Designing a minibinder against a bacterial YwbE family protein

The binder covers a patch of the YwbE family protein made of a serine- and threonine-containing loop, the strands beside it and several nearby lysines and arginines. It is an 89-residue helical minibinder that meets this surface with its third and fourth helices. All structures and binding changes here are computed predictions, not experimental observations.

Target sequence: MNGQNRNDIKIGGEVEIVLKQDQRTGKLTSGEVKDILTSSSFHPRGIKVRLVDGQVGRVQRVGISDGFGGLKIRQINEREL

Starting binder: MSILEMARRVVRLMKEGASPEELIRKLRELEFRLAFSRDKSKVSEEEESFERMNRYIQENPSRFSPEEHKELARLVEMADMLVEDLEAQ

In silico complex, binder last:
Amino acid sequence: MNGQNRNDIKIGGEVEIVLKQDQRTGKLTSGEVKDILTSSSFHPRGIKVRLVDGQVGRVQRVGISDGFGGLKIRQINEREL
Amino acid sequence: MSILEMARRVVRLMKEGASPEELIRKLRELEFRLAFSRDKSKVSEEEESFERMNRYIQENPSRFSPEEHKELARLVEMADMLVEDLEAQ
């Protein structure tokens, strides 16, 4: 996921962001989301977040470890059964 | 008034309970000023103000109609993007 949709980003989720100093290179920084700073549901440059280590940047990738696979397994059991 | 002072004034007006119309007007003034600015020296200091504005919008949904909330969020993000453009020059 490309980080443009606020709904794909969770507090505590793992993301890769681009920092202001890395915008020209596109270097990505991994971390855990502490705060979601963009109020709009969509941002063409990526939702701005603060990581737990204090770094701020725009999300370019959302980690699969957001629990979707694990939650889907539990929800499939509940919904299918 | 400097861009930093304009941004800090919007945060102060939010804390003082200013009307959505006044907040929108002040954010449009800030956006206009940023569109013509070449001053990059204040970028990091302005980011804190934009964070506070966004937090206020997110934490006070009852103060705004859905349309006002959307416009406020749009204006804050437009100002933030204009600041990013100044940094990239």
């Amino acid at each position: 996921m490309n980080g443009q949709n606020r709904n794909d980003i969770k507090i505590g989720g793992e993301v890769e962001i681009v920092l202001k100093q890395d915008q020209r290179t596109g270097k990505l920084t991994s971390g855990e989301v502490k705060d979601i700073l963009t109020s709009s549901s969509f941002h063409p440059r990526g939702i701005k977040v603060r990581l737990v280590d204090g770094q701020v940047g725009r999300v370019q990738r959302v980690g699969i470890s957001d629990g979707f696979g694990g939650l889907k397994i539990r929800q499939i059991n509940e919904r299918e059964l | 008034m400097s861009i930093l002072e304009m941004a800090r004034r919007v945060v102060r007006l939010m804390k003082e309970g200013a009307s959505p119309e006044e907040l929108i007007r002040k954010l449009r003034e800030l956006e206009f000023r940023l569109a013509f600015s070449r001053d990059k020296s204040k970028v990091s200091e302005e980011e804190e103000s934009f964070e506070r504005m966004n937090r206020y919008i997110q934490e006070n949904p009852s103060r705004f109609s859905p349309e006002e909330h959307k416009e406020l969020a749009r204006l804050v993000e437009m100002a933030d993007m204009l600041v990013e453009d100044l940094e990239a020059q």

Each variant is built on the current lead, the best design so far, and compared with it. Replacements are always in the binder.

1. M81, on helix 4, rests against the target's H43 and R45 and hydrogen bonds to R45 through the backbone. With M81E, is the binder predicted to attach better than before? No, it attaches less well in the model, and no reliable bound arrangement emerges. Glutamate might seem a natural partner for arginine, but the loss suggests that methionine's long, nonpolar side chain suits this spot better. The starting design remains the lead.

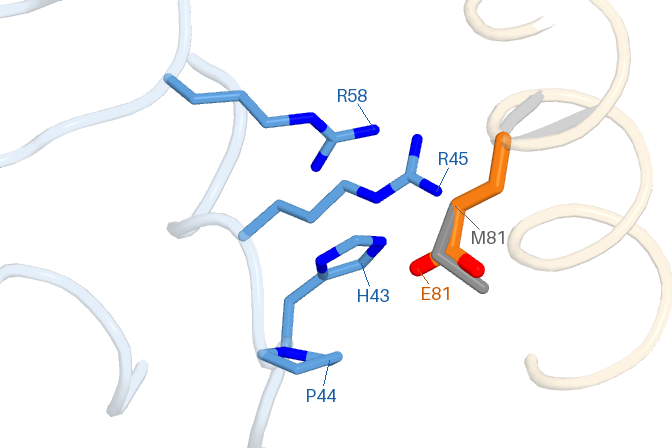
M81E, laid onto the earlier design's pose near the target's H43, P44, R45 and R58, with the old side chain gray, the new one orange and target residues blue. Only one of the repeated predictions is pictured each time, with dashes for its possible hydrogen bonds; only those that persist from model to model count as bonds in the text.

2. On helix 4, E77 lies against the target's T38 and H43, and D80 forms salt bridges with its K48 and R58. Does E77D+D80N bind better or worse than the current lead? Better; predicted binding improves. D77 stays against T38 and hydrogen bonds to the target's S40 and the backbone of S39 and S40, while N80 keeps a hydrogen bond to K48. The binder's A73 gains a backbone hydrogen bond to S40, though its Q58 stops packing against S39 and its E84 loses a salt bridge to R45. The shorter aspartate plausibly fits the loop more closely, but the two effects cannot be separated. Both replacements are carried forward.

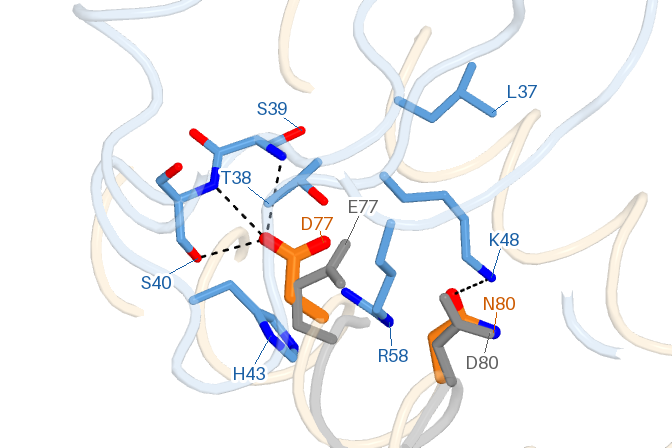
E77D+D80N, with the target's L37 to S40, H43, K48 and R58.

3. Farther along helix 4, E84 pairs with the target's K48 and R58, and D85 with its R45. Is E84K+D85N good or bad news for binding? Bad news: predicted binding suffers greatly, and the model cannot place the binder with confidence. Two negative charges disappear and a positive one arrives opposite a basic patch, which probably turns attraction into repulsion.

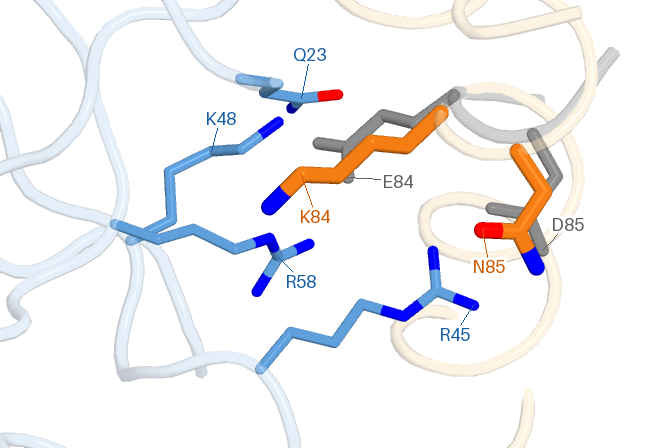
E84K+D85N, laid onto the earlier design's pose near the target's Q23, R45, K48 and R58.

4. E51, on helix 3, touches the target's L37 and forms a salt bridge with its R50, while M81 lies against its H43 and R45. How does E51P+M81L alter the interaction? The predicted interaction is greatly diminished, with no dependable docking. Proline removes the charge and tends to disrupt a helix, and leucine is branched and shorter than methionine. Either could be responsible.

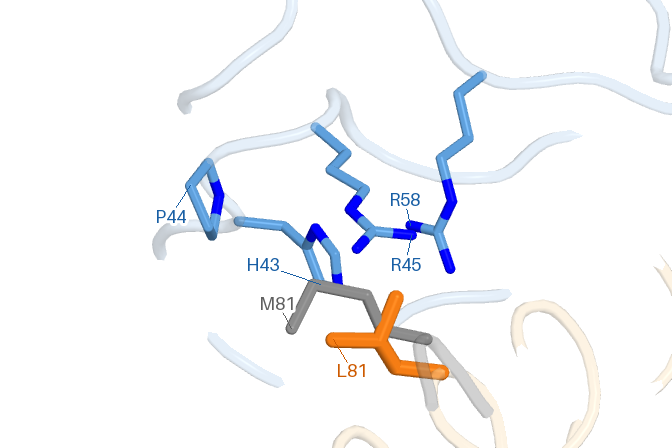
M81L, with the target's H43, P44, R45 and R58.

5. In the current lead, E47 on helix 3 forms a salt bridge with the target's K48. Does E47R leave affinity intact? No, predicted affinity drops sharply, and the binder's position becomes uncertain. The likely cause is a positive side chain facing lysines where a negative one had been.

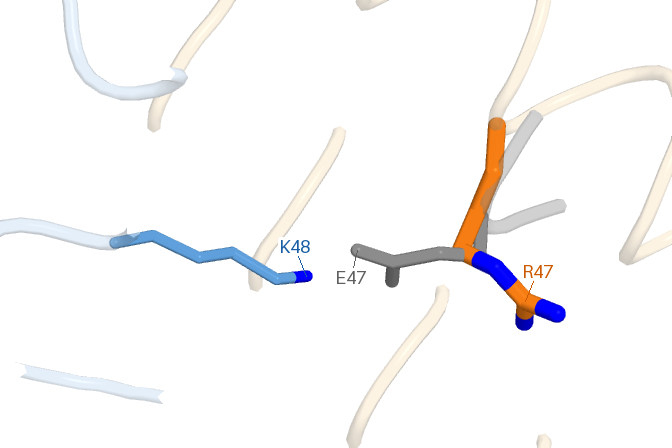
E47R, with the target's K48.

6. S44, on the binder's helix 3, has no lasting contact with the target, whereas M81 sits against the target's H43 and R45. What is the verdict on S44A+M81E? Detrimental, by prediction. A44 makes no regular contact either, and E81 touches both of methionine's partners and adds a salt bridge to R45. Since M81E also loses on its own, the new charge pair probably fails to repay the cost of moving a carboxylate out of water.

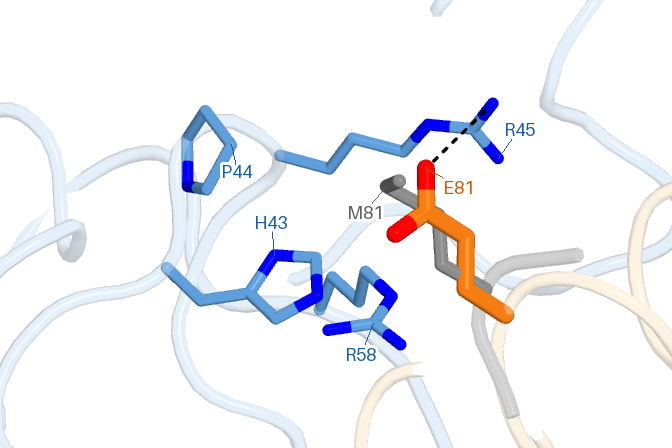
M81E, with the target's H43, P44, R45 and R58.

7. A88, near the end of helix 4, has no consistent partner on the target. With A88L, is the binder expected to attach better? Yes, it attaches better in the model. L88 reaches the target's Q23, so the larger nonpolar side chain likely covers surface that alanine leaves open. The gain comes even though the binder's E47 loses its salt bridge to K48, its N54 loses a hydrogen bond to the S39 backbone, and its R55 draws near the like-charged R50. A88L joins the lead.

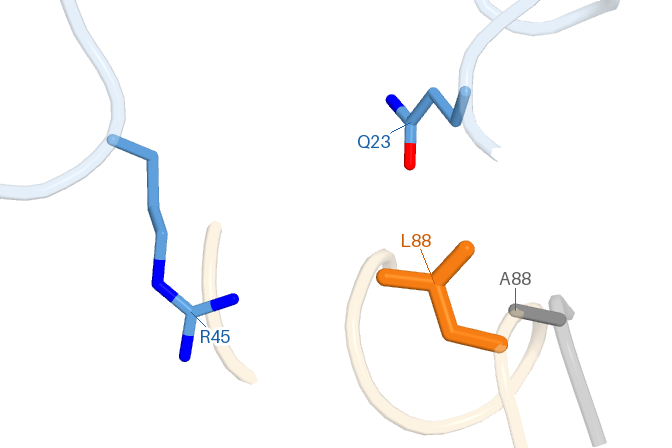
A88L, with the target's Q23 and R45.

8. F64, in a binder loop, makes no stable target contact, and M81 still rests on the target's H43 and R45. Does F64Y+M81E bind better or worse than the current lead? Much worse; predicted binding falls steeply. Y64 finds no partner, while E81 keeps methionine's neighbours and pairs with R45. The binder's E47 and E84 also gain salt bridges, to the target's K48 and R45 respectively, so the contacts do not explain the size of the loss. Losing methionine probably contributes, and tyrosine may disturb the binder's own packing.

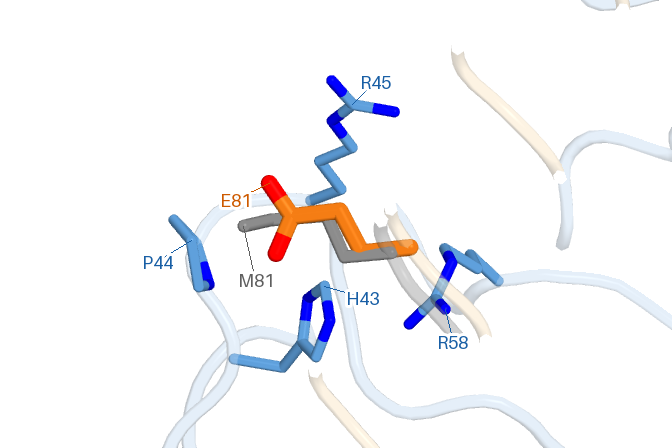
M81E, with the target's H43, P44, R45 and R58.

9. Neither F50 on helix 3 nor H69 on helix 4 is in regular contact with the target. Is F50L+H69Y good or bad news? It is neutral news, with predicted binding about the same. L50 stays out of the interface, Y69 grazes the target's S39, and the binder's R74 gains a backbone hydrogen bond to the target's S40. These additions may be too marginal to matter, or the replacements may offset each other. Neither is kept from this variant.

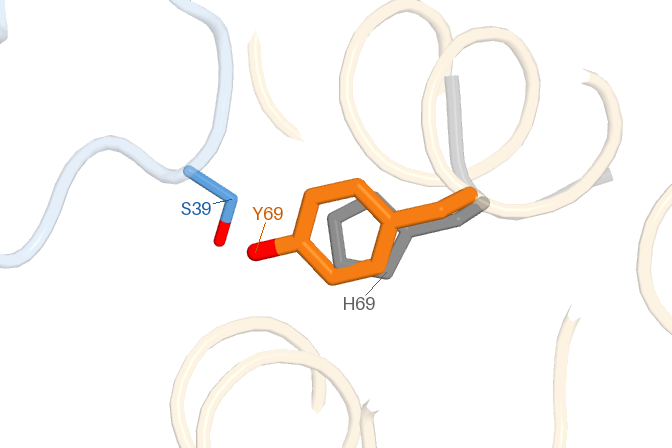
H69Y, with the target's S39.

10. On helix 4, M78 has no persistent target contact, and M81 leans on the target's H43 and R45. How does M78E+M81E change the interaction? It is strongly diminished in the prediction. E78 gains no partner, and E81 touches and pairs with R45 but leaves H43. Beyond the cost of replacing M81, two more negative charges on an already acidic helix may destabilize it.

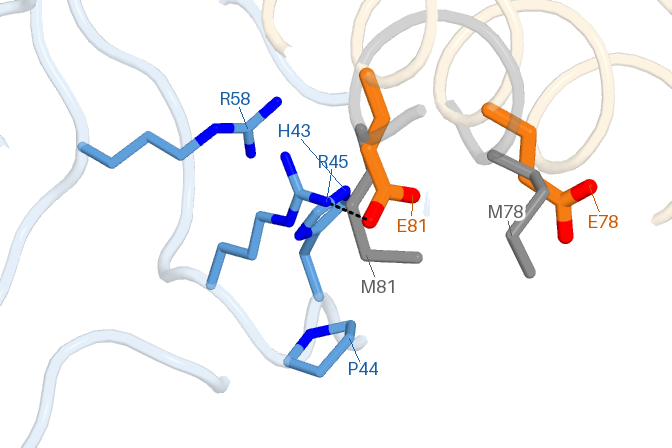
M78E+M81E, with the target's H43, P44, R45 and R58.

11. On helix 3, E51 contacts the target's L37 and pairs with its R50, and R55 lies close to that same positive R50. Does E51D+R55I leave affinity intact? No, predicted affinity drops. Both new residues touch L37 and the like-charge pairing is gone, but D51 now bridges to the target's K48 instead of R50. The binder's E84 switches from K48 to R45, and its Q58 settles against the target's R6. Aspartate may be too short to preserve the original charge network, although isoleucine's low helix preference could also count.

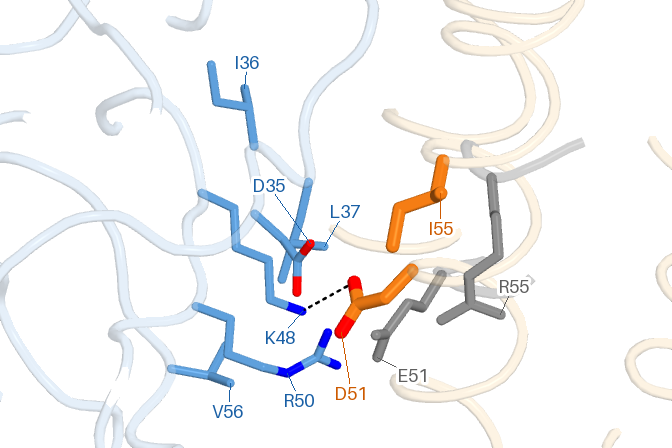
E51D+R55I, with the target's D35, I36, L37, K48, R50 and V56.

12. In this lead, E47 forms its salt bridge with the target's K20. What is the verdict on E47N? Detrimental, according to the model. N47 only brushes the target's K20 and K48, and a regained hydrogen bond from the binder's N54 to the S39 backbone does not compensate. Together with E47R, this suggests that the position needs negative charge and that polarity alone falls short.

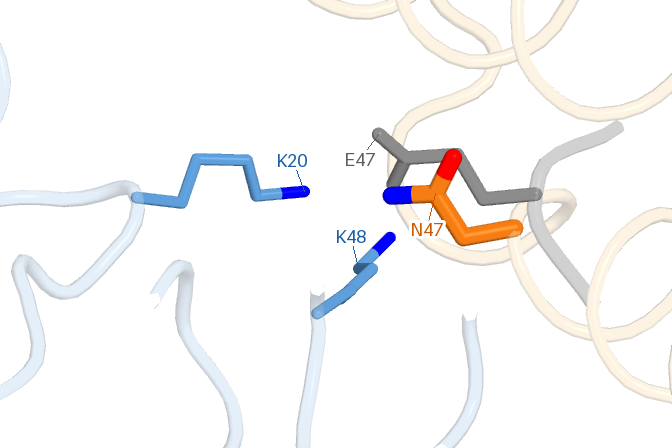
E47N, with the target's K20 and K48.

13. P61 sits in the loop between helices 3 and 4, with no steady hold on the target. With P61A, is the binder predicted to attach better? No, it attaches far less well in the model. A61 has no partner either, and the binder even gains a salt bridge from E47 to the target's K48 and a hydrogen bond from N54 to its S39 backbone. The contacts do not account for the loss. Proline's rigidity may help hold the two binding helices in position.

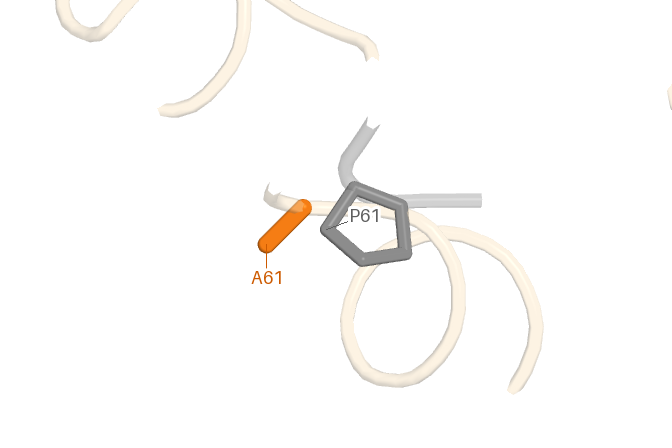
P61A, with no target residue close enough to be drawn.

14. E47 pairs with the target's K20 from within helix 3. Does E47P bind better or worse than the current lead? Far worse, by prediction. P47 has no regular target contact, though the binder's N54 recovers its hydrogen bond to the target's S39 backbone. Like asparagine, proline removes the charge, and its tendency to distort a helix may explain the larger penalty.

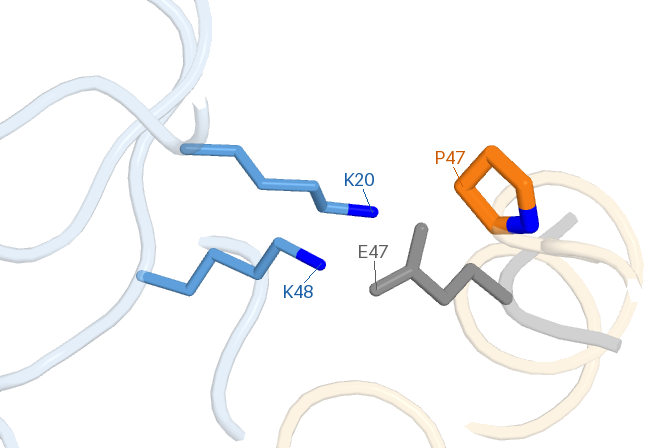
E47P, with the target's K20 and K48.

15. E84, on helix 4, bridges to both K48 and R58 of the target. Is E84R good or bad news? Bad news: predicted binding suffers heavily, and no convincing complex forms. This single replacement shows that a charge reversal here is enough for a large modelled loss. Repulsion is the likely reason, which also fits E84K+D85N.

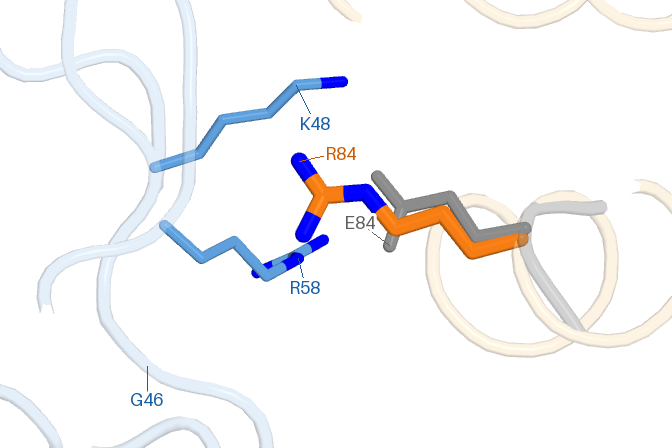
E84R, laid onto the earlier design's pose near the target's G46, K48 and R58.

16. A73, on helix 4, nestles against the target's S39 and makes a backbone hydrogen bond to its S40. How does A73Q alter the interaction? The computed interaction is greatly diminished, and the model finds no trustworthy placement. Helix and target loop approach closely here, probably leaving no room for glutamine.

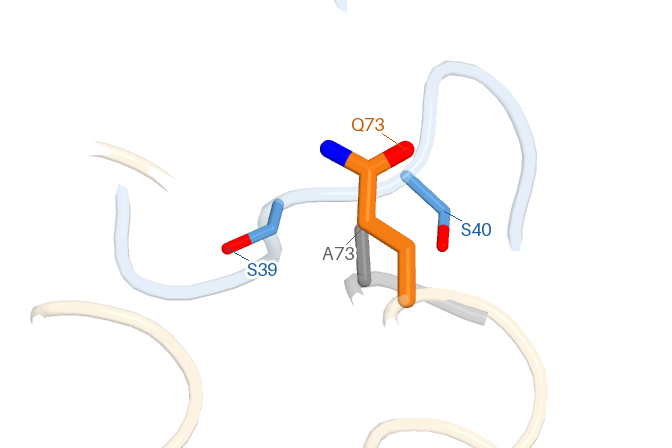
A73Q, with the target's S39 and S40.

17. On helix 4, R74 lightly touches the target's S40, and D85 pairs with its R45. Does R74H+D85E leave affinity intact? No, affinity is predicted to drop. H74 is just as marginal a contact, and E85 keeps the salt bridge while also lying against R45. The contacts offer no clear explanation, and neither replacement can be singled out.

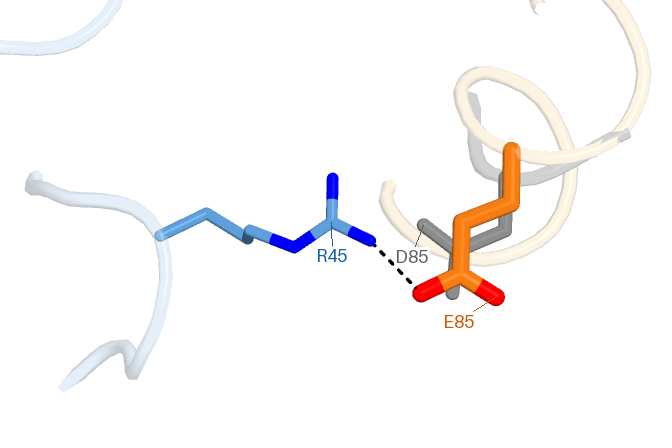
D85E, with the target's R45.

18. D77 sits against the target's T38 and hydrogen bonds to its S40 and the backbone of S39 and S40. What is the verdict on D77N? Strongly detrimental in the prediction, with the binding arrangement left unresolved. Asparagine is almost the same size, so chemistry is the likely cause. A carboxylate accepts hydrogen bonds on both oxygens, which suits backbone NH groups and a serine hydroxyl, whereas the amide loses the charge and turns one acceptor into a donor.

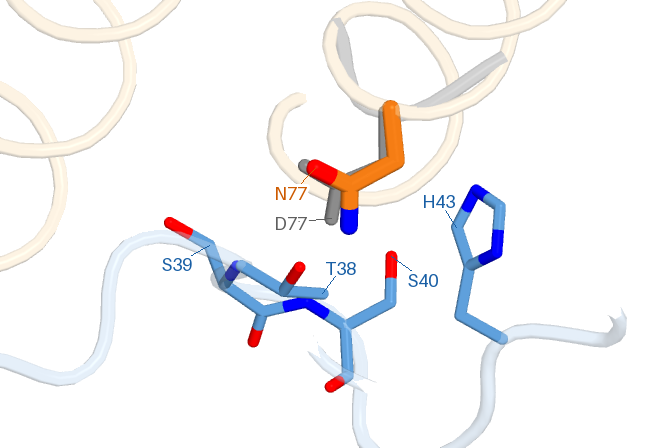
D77N, laid onto the earlier design's pose near the target's T38, S39, S40 and H43.

19. A35 on helix 2 and H69 on helix 4 both lack lasting target contacts. With A35S+H69Y, is the binder expected to attach better? Yes, it attaches better in the model. S35 has no partner, Y69 skims the target's S39, and the binder's I57 now rests against S39 too. A closer fit around that serine may help, but F50L+H69Y was neutral, so tyrosine cannot take the credit alone. Both replacements are carried forward.

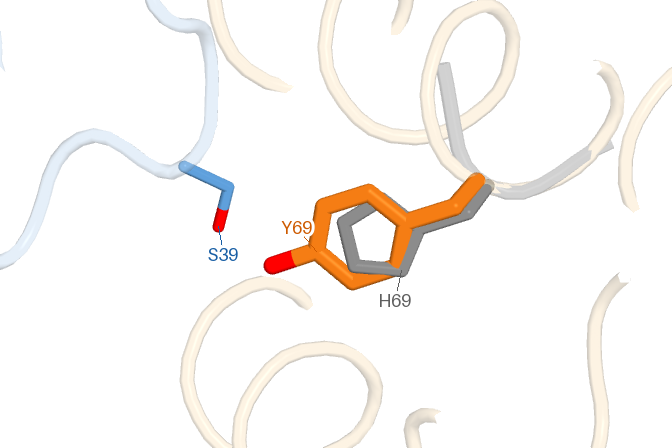
H69Y, with the target's S39.

The best design overall carries A35S+H69Y+E77D+D80N+A88L. It is predicted to bind far better than the starting design, and its interface is modelled with confidence.

Final binder: MSILEMARRVVRLMKEGASPEELIRKLRELEFRLSFSRDKSKVSEEEESFERMNRYIQENPSRFSPEEYKELARLVDMANMLVEDLELQ

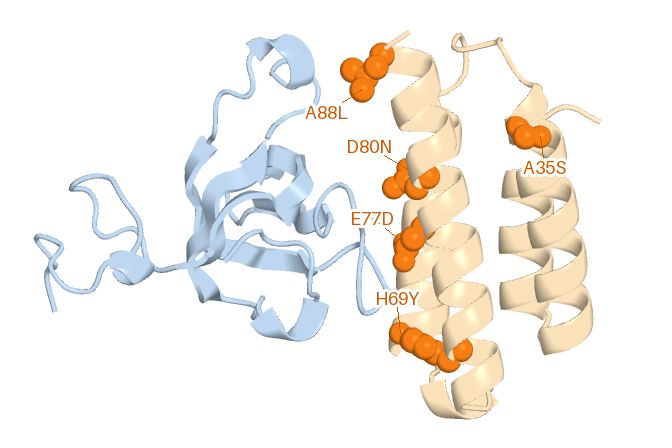
The whole final complex, with the target pale blue, the binder pale orange and side chains that differ from the start as orange spheres.

Against this target, the predictions favor a close fit to its L37 to S40 loop, flanked by acidic side chains. At the loop they favor aspartate at binder position 77 to accept hydrogen bonds and a small residue at 73. The binder's N54 and Q58 add hydrogen bonds and I57 adds packing, though none of these three was varied. For the target's basic residues, the predictions favor glutamate at 47, facing K20 and K48, and at 84, facing K48 and R58. The binder's E51, D85 and E87 pair with the target's R50, R45 and K20 respectively, but their individual worth is untested.

The favored nonpolar contacts are methionine at 81, against the target's H43 and R45, and leucine at 88, against its Q23. Proline at 61 is favored too, despite making no steady contact. The predictions argue against positive charge at 47 or 84, an amide at 47 or 77, a long side chain at 73 and proline within helix 3. They also disfavor glutamate at 81, even when it forms a new salt bridge.